User: Which surface does this nanobody cover on YurZ, an alkylhydroperoxidase/carboxymuconolactone decarboxylase family protein from Actinomycetes?

Target: MSVDDAVAALLESVLPGEAPLAETLMRMHSDVQARSGLDDRTYLLVRIAALVAVDAPASSYVVNLTVADELGITADDVRGVLIALAPLVGSARAFSGAEKALSALATARRL

Starting binder: QVQLVESGGGLVQPGRSLRLSCAASGYKNIILYMAWYRQAPGKQRELVASIYGSVITIYADSVKGRFTISRDNGKNTVYLQMNSLKPEDTAVYYCNVPSPDYWGQGTQVTVSS

In silico complex, binder last:
Amino acid sequence: MSVDDAVAALLESVLPGEAPLAETLMRMHSDVQARSGLDDRTYLLVRIAALVAVDAPASSYVVNLTVADELGITADDVRGVLIALAPLVGSARAFSGAEKALSALATARRL
Amino acid sequence: QVQLVESGGGLVQPGRSLRLSCAASGYKNIILYMAWYRQAPGKQRELVASIYGSVITIYADSVKGRFTISRDNGKNTVYLQMNSLKPEDTAVYYCNVPSPDYWGQGTQVTVSS
């Protein structure tokens, strides 16, 4: 899935009829952040690492990285996560994750 | 120690505007999800608008196009810009942060001639 498809999916979350699902998802993200006990930066970095490890779709990267500016996460931070993960997940998954994560970060900034 | 403080309510004529603010204090983290609810006399409390981060917003159908929720980037302050106010918007407006579930004391908005 391309970054453009992920943006479309994100925008659909505010459409009539989809508001209860979008509401539920956003509350869940906020709830787990609050309950995790992690500081803001650690929270998002852990989630980025998990997205790469499971080879998540681009839309999952967009949803998670939409709050990157709020939580103080930069493109350099994302690159650092990918470097740390490469020996664990292999180069193909690391490159796929890099493309999705950096594209999602750029998309979140345009929104 | 956690507090939510609403402000900006008042009495206004139909068609006018108000801007509500809610400041959350006592949190160590940036609050990702913040919401405005309202409750009119004799009615159930209803979601008016919510925001996740600074860009993902959800609105009740009755306020869409007239109200705008926003926040200061990287801060725990949320705003509700209420334009083209109607008598049916008369309610106590509450700021909410779920998990843990905290509510402000509310700010009265009255739209009347």
């Amino acid at each position: 899935m391309s970054v453009d498809d992920a943006v479309a999916a994100l925008l659909e979350s505010v459409l009539p009829g989809e508001a209860p699902l979008a509401e539920t998802l956003m509350r869940m993200h906020s709830d787990v952040q609050a309950r995790s006990g992690l500081d803001d930066r650690t929270y998002l970095l852990v989630r980025i690492a998990a997205l790469v490890a499971v080879d998540a779709p681009a839309s999952s990267y967009v949803v998670n990285l939409t709050v990157a500016d709020e939580l103080g996460i930069t493109a350099d931070d994302v690159r650092g996560v990918l470097i740390a993960l490469a020996p664990l997940v292999g180069s193909a998954r690391a490159f796929s994750g890099a493309e999705k994560a950096l594209s999602a970060l750029a998309t979140a900034r345009r929104l | 120690q956690v507090q939510l403080v609403e402000s900006g309510g008042g009495l206004v004529q139909p068609g006018r505007s108000l801007r509500l603010s809610c400041a959350a204090s006592g949190y160590k983290n940036i609050i990702l999800y913040m919401a405005w609810y309202r409750q009119a006399p004799g009615k159930q409390r209803e979601l008016v608008a919510s925001i996740y981060g600074s860009v993902i917003t959800i609105y009740a159908d009755s306020v869409k196009g007239r109200f705008t929720i926003s926040r200061d980037n990287g801060k725990n302050t949320v705003y509700l810009q209420m334009n083209s106010l109607k008598p049916e918007d008369t309610a106590v407006y509450y700021c909410n942060v779920p998990s843990p579930d905290y509510w402000g004391q509310g700010t009265q908005v009255t739209v009347s001639s």

Reply: A mostly helical one, with a polar stretch from target E23 to D40 beside a largely hydrophobic patch around M26, V67 and L71. Numbering is sequential along each chain, not an antibody scheme. All structures and binding effects here are computed, not measured.

User: The starting binder is our template, the best design so far. In its CDR2, Y52 rests against target M26, H29, T66 and V67, and I58 against E23. Is a candidate with Y52N and I58V predicted to bind more strongly or more weakly?

Reply: Far more weakly, with no reliable pose. Both edits shrink side chains, probably costing buried surface, but their effects can't be separated.

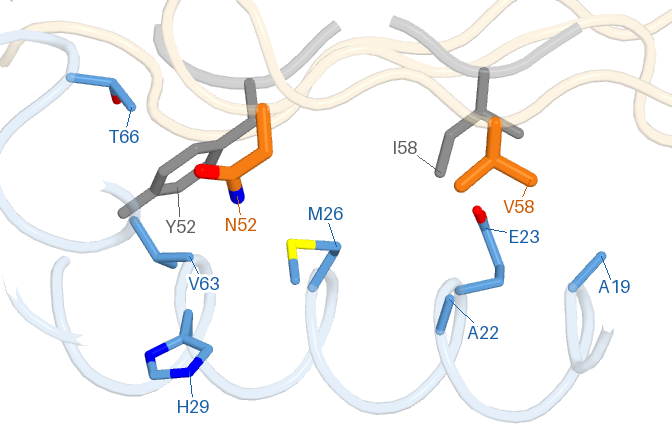
Y52N and I58V near target E23, M26, H29 and T66, with old side chains gray, new ones orange and target residues blue. Throughout, dashed lines are the polar contacts of just the one model drawn; the text goes by what most predictions agree on, which may be fewer bonds.

User: Binder S54, in CDR2, only grazes target E70. Would you expect S54Y to help?

Reply: No, it should hinder engagement. The tyrosine reaches target V67 and hydrogen-bonds to E70, but binder N29 and L32 lose contacts. The bulky ring may shift CDR1.

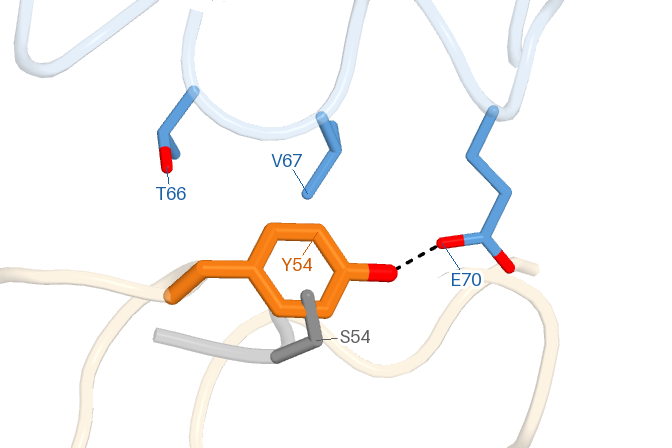
S54Y beside target T66, V67 and E70.

User: CDR1's L32 touches target S30, Q33, V67 and L71, and CDR3's P98 touches R27. Are L32S and P98S worth keeping?

Reply: Yes, predicted binding improves, and this candidate becomes the template. Binder S32 hydrogen-bonds to target S30 and Q33, and S98 to S30 and the R27 backbone. Binder Y37 and N96 gain bonds to R27, while S99 loses target D31. Small hydroxyl side chains plausibly suit this polar helix, though neither edit can be credited alone.

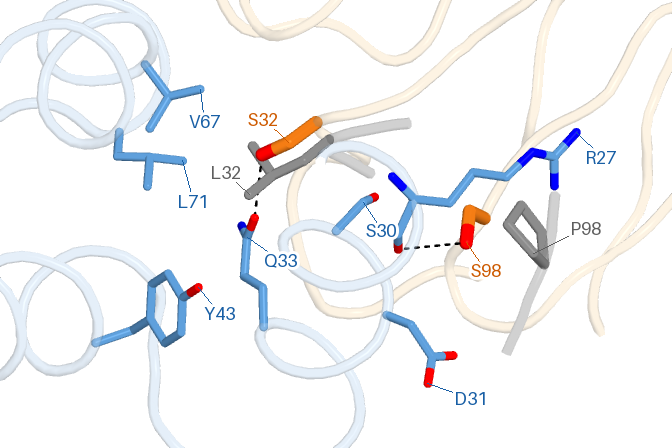
L32S and P98S near target R27, S30, D31 and Q33.

User: CDR1's N29 hydrogen-bonds to target D40 and the L38 backbone, and CDR3's D101 forms a salt bridge with R27. How do N29G and D101E fare together?

Reply: Predicted binding is badly impaired, and no dependable pose emerges. Glycine removes the hydrogen-bonding amide and glutamate lengthens the acid, so either could matter.

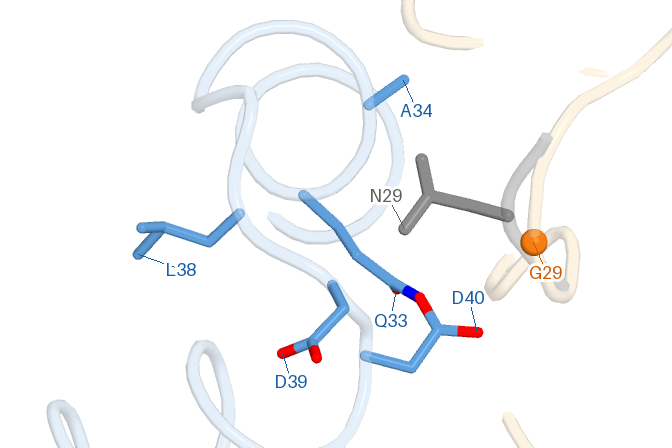
N29G laid onto the earlier design's pose, near target Q33, L38 and D40.

User: CDR1's Y33 lies against target E23, M26 and R27, hydrogen-bonding to E23 and, through its backbone, S30. Does Y33M make a stronger or weaker binder?

Reply: A much weaker one in the prediction, without a convincing pose. Methionine lacks both the flat ring and the hydroxyl that seem to anchor this position.

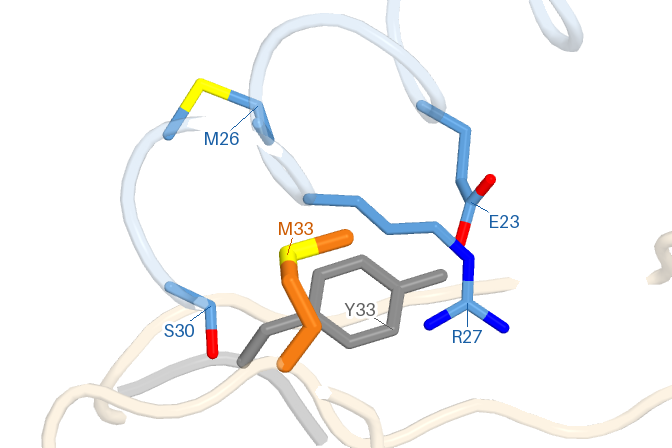
Y33M near target E23, M26, R27 and S30.

User: Binder S98 hydrogen-bonds to target S30 and the R27 backbone. Should S98I help?

Reply: No, it should hinder engagement severely, and the pose becomes uncertain. Isoleucine loses the hydroxyl and may crowd the helix.

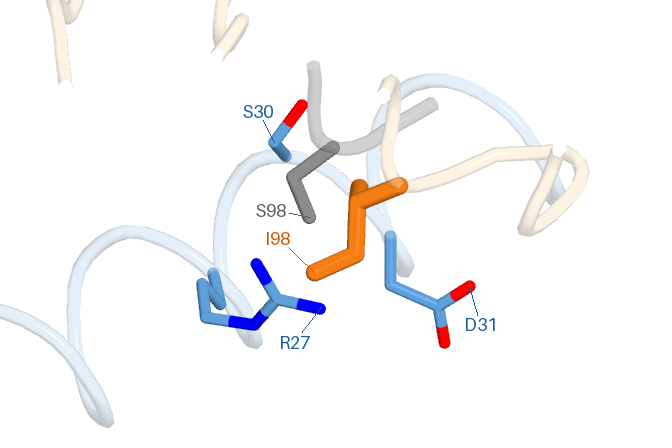
S98I beside target R27, S30 and D31.

User: Would D101E alone, at the salt bridge to target R27, be worth adopting?

Reply: No, predicted binding declines sharply. The bridge survives, so the contacts don't explain it, though the extra methylene might disturb CDR3. This edit could by itself account for the earlier drop alongside N29G.

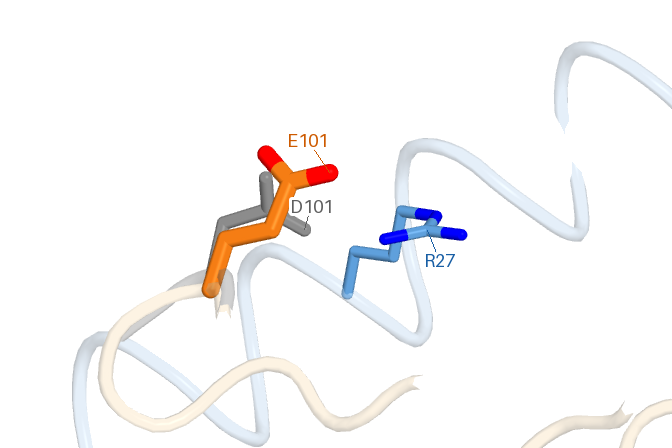
D101E beside target R27.

User: CDR2's G53 just brushes target T66, V67 and E70. What is the outcome of G53S?

Reply: Improved predicted binding, making this the new template. The serine hydrogen-bonds to target T66 and the V63 backbone, and framework N73 gains a bond to the T66 backbone. A few contacts go, including binder Y52 with target V67. A hydroxyl probably fits here and ties CDR2 to the helix.

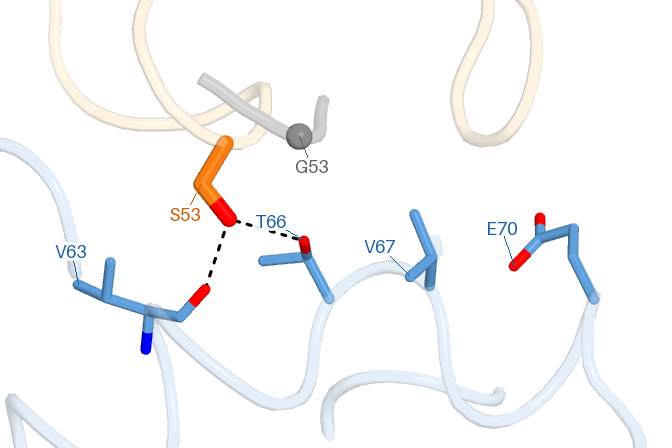
G53S near target V63, T66, V67 and E70.

User: Binder Y52 now contacts target M26, H29 and V63, and D101 still pairs with R27. Stronger or weaker with Y52W and D101L?

Reply: Far weaker, as modelled, with no trustworthy pose. Leucine can't form the salt bridge and tryptophan may be too large, but neither is tested alone.

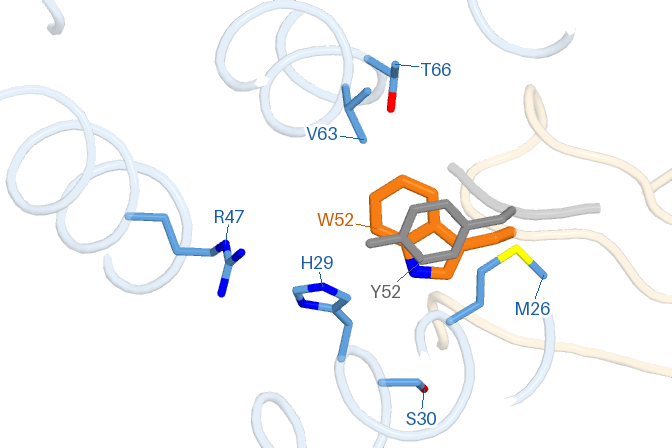
Y52W near target M26, H29, V63 and T66.

User: Binder N29 holds target L38 and D40 and touches Q33, while S98 bonds to R27, S30 and D31. Would you expect N29G with S98V to help?

Reply: No, they should hinder engagement. G29 hardly reaches target D40. V98 keeps the backbone bond to S30 but only leans on R27 and D31. Lost hydrogen bonds at either site are a likely cause.

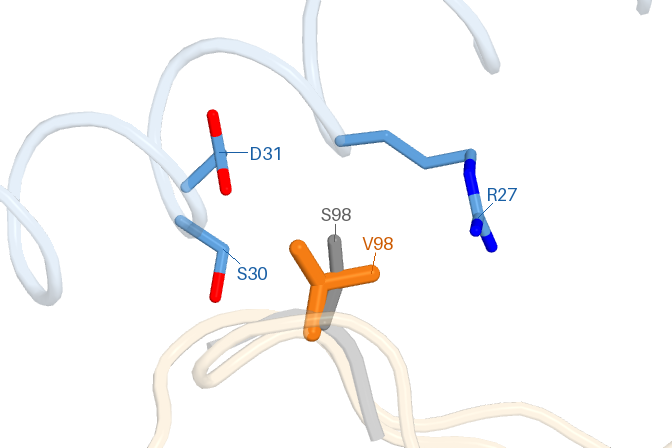
S98V beside target R27, S30 and D31.

User: CDR3's P100 scarcely meets target D31. Is P100I worth keeping?

Reply: No, predicted binding falls steeply. Isoleucine finds no lasting contact, binder S98 loses its bonds to target R27 and S30, and the D101 salt bridge disappears. Proline's rigid ring probably positions its neighbours.

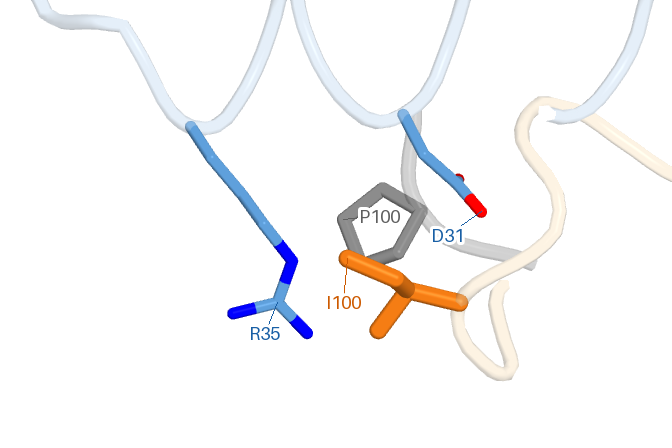
P100I near target D31 and R35.

User: CDR1's K28 makes only marginal contact with target D40. How would you characterise K28L?

Reply: Heavily impaired predicted binding, with no settled pose. So faint a contact doesn't explain that, although lysine's charge might complement the acidic target loop from a distance.

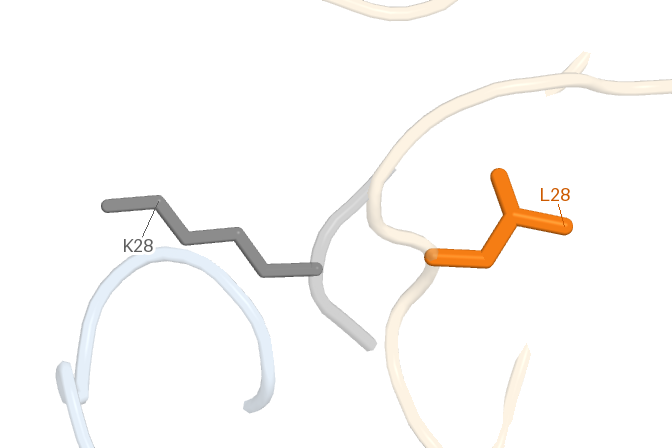
K28L laid onto the earlier design's pose, with no target residue close enough to draw.

User: Binder Y33 spans target E23 to S30, and the backbone of CDR3's S99 bonds to D31. Do Y33H and S99R make a stronger or weaker binder?

Reply: The prediction is much weaker, and the placement unreliable. Histidine may fall short of target E23, in keeping with a need for tyrosine, but the bulky arginine could also contribute.

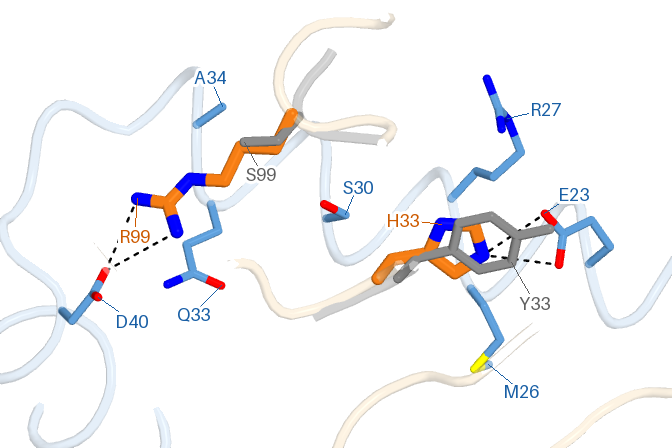
Y33H and S99R near target E23, M26, R27 and S30.

User: Binder S32 hydrogen-bonds to target S30 and Q33, and CDR3's N96 to R27. Should S32D with N96E help?

Reply: No, they should greatly hinder engagement. E96 forms a salt bridge with target R27, but D32 nearly loses contact with S30 and Q33, and binder S98 loses its bond to S30. The new bridge apparently can't offset that, though the edits aren't separated.

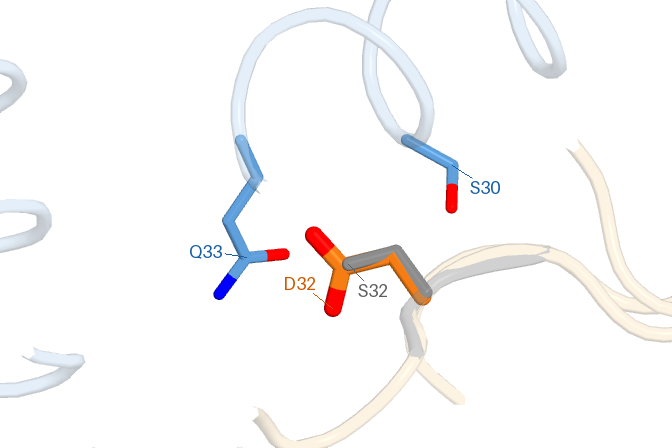
S32D beside target S30 and Q33.

User: With binder S32 on target S30 and Q33, and S98 on R27, S30 and D31, are S32K and S98T worth adopting?

Reply: No, computed binding declines. K32 keeps serine's contacts, whereas T98 bonds to target S30 but no longer to R27 or D31. Threonine's methyl may misalign its hydroxyl, though lysine could share responsibility, and binder N29 and I30 each lose a contact too.

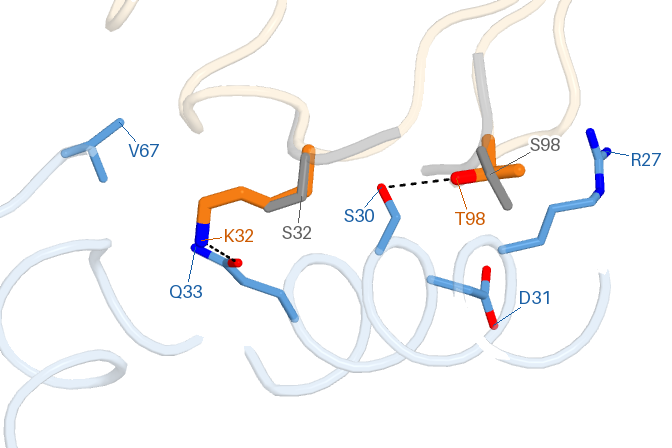
S98T and S32K near target R27, S30, D31 and Q33.

User: Back at binder P100, on the fringe of target D31, what is the outcome of P100G?

Reply: Impaired predicted binding, though less so than with isoleucine. Glycine makes no stable contact, and binder S98 lets go of target R27. Again, proline seems to shape the loop.

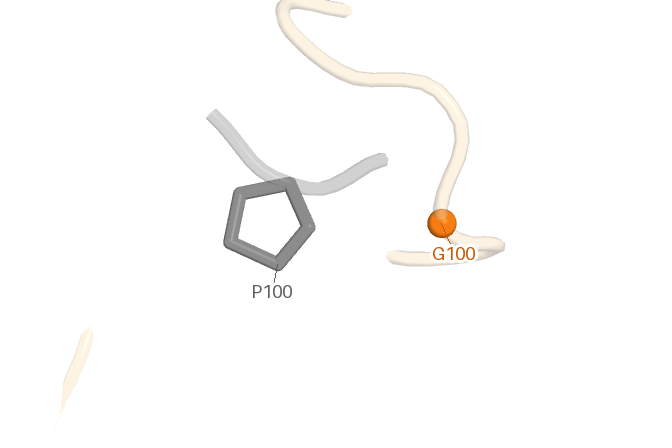
P100G with the old binder laid onto the new pose, and no target residue close enough to draw.

User: Binder S32 bonds to target S30 and Q33, and I58 sits against E23 and M26. Stronger or weaker with S32V and I58T?

Reply: Far weaker in the prediction, with no credible pose. Valine removes a hydroxyl and threonine trims hydrophobic surface, and either might be responsible.

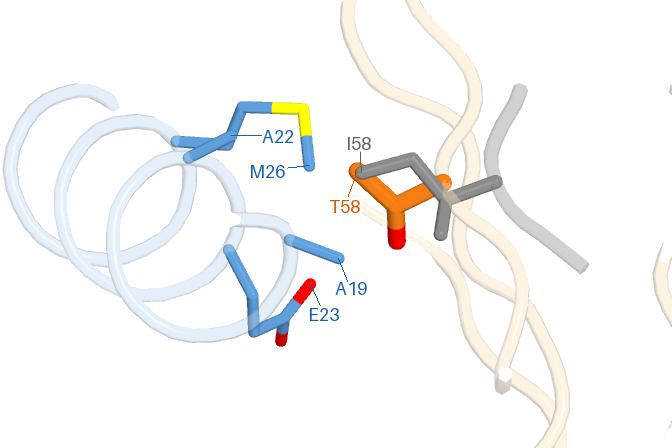
I58T near target A19, A22, E23 and M26.

User: Which design is best overall?

Reply: The template carrying L32S, P98S and G53S. It is predicted to bind far better than the start, with a confidently modelled interface.

Final binder: QVQLVESGGGLVQPGRSLRLSCAASGYKNIISYMAWYRQAPGKQRELVASIYSSVITIYADSVKGRFTISRDNGKNTVYLQMNSLKPEDTAVYYCNVSSPDYWGQGTQVTVSS

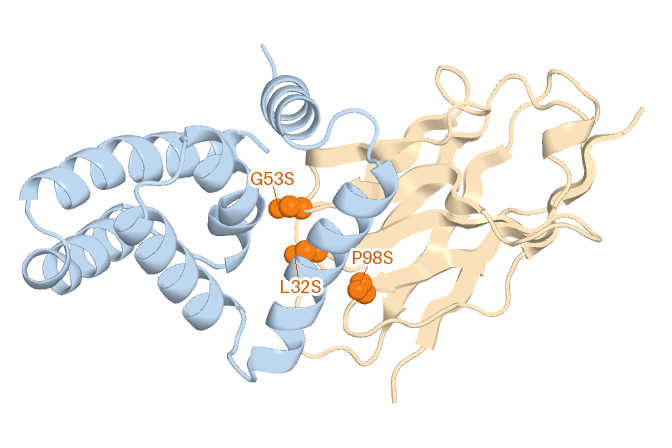
The whole final complex, with the target pale blue, the binder pale orange and side chains that differ from the start as orange spheres.

User: So what does this target want from a binder?

Reply: The predictions favor small hydrogen-bonding side chains against its helices: binder S32 and S98 along target R27 to Q33, and S53 at V63 and T66. They favor tyrosine at binder 33, across target E23, M26 and R27, and aspartate at 101, paired with R27. Binder N29 and I30 hold the region around target D40, while Y52, I56 and I58 cover M26, although edits at 29, 52 and 58 only ever come in pairs.

They disfavor isoleucine at binder 98, tyrosine at 54 and even the conservative glutamate at 101. They also favor keeping binder K28 and P100, which seem to matter despite hardly contacting the target.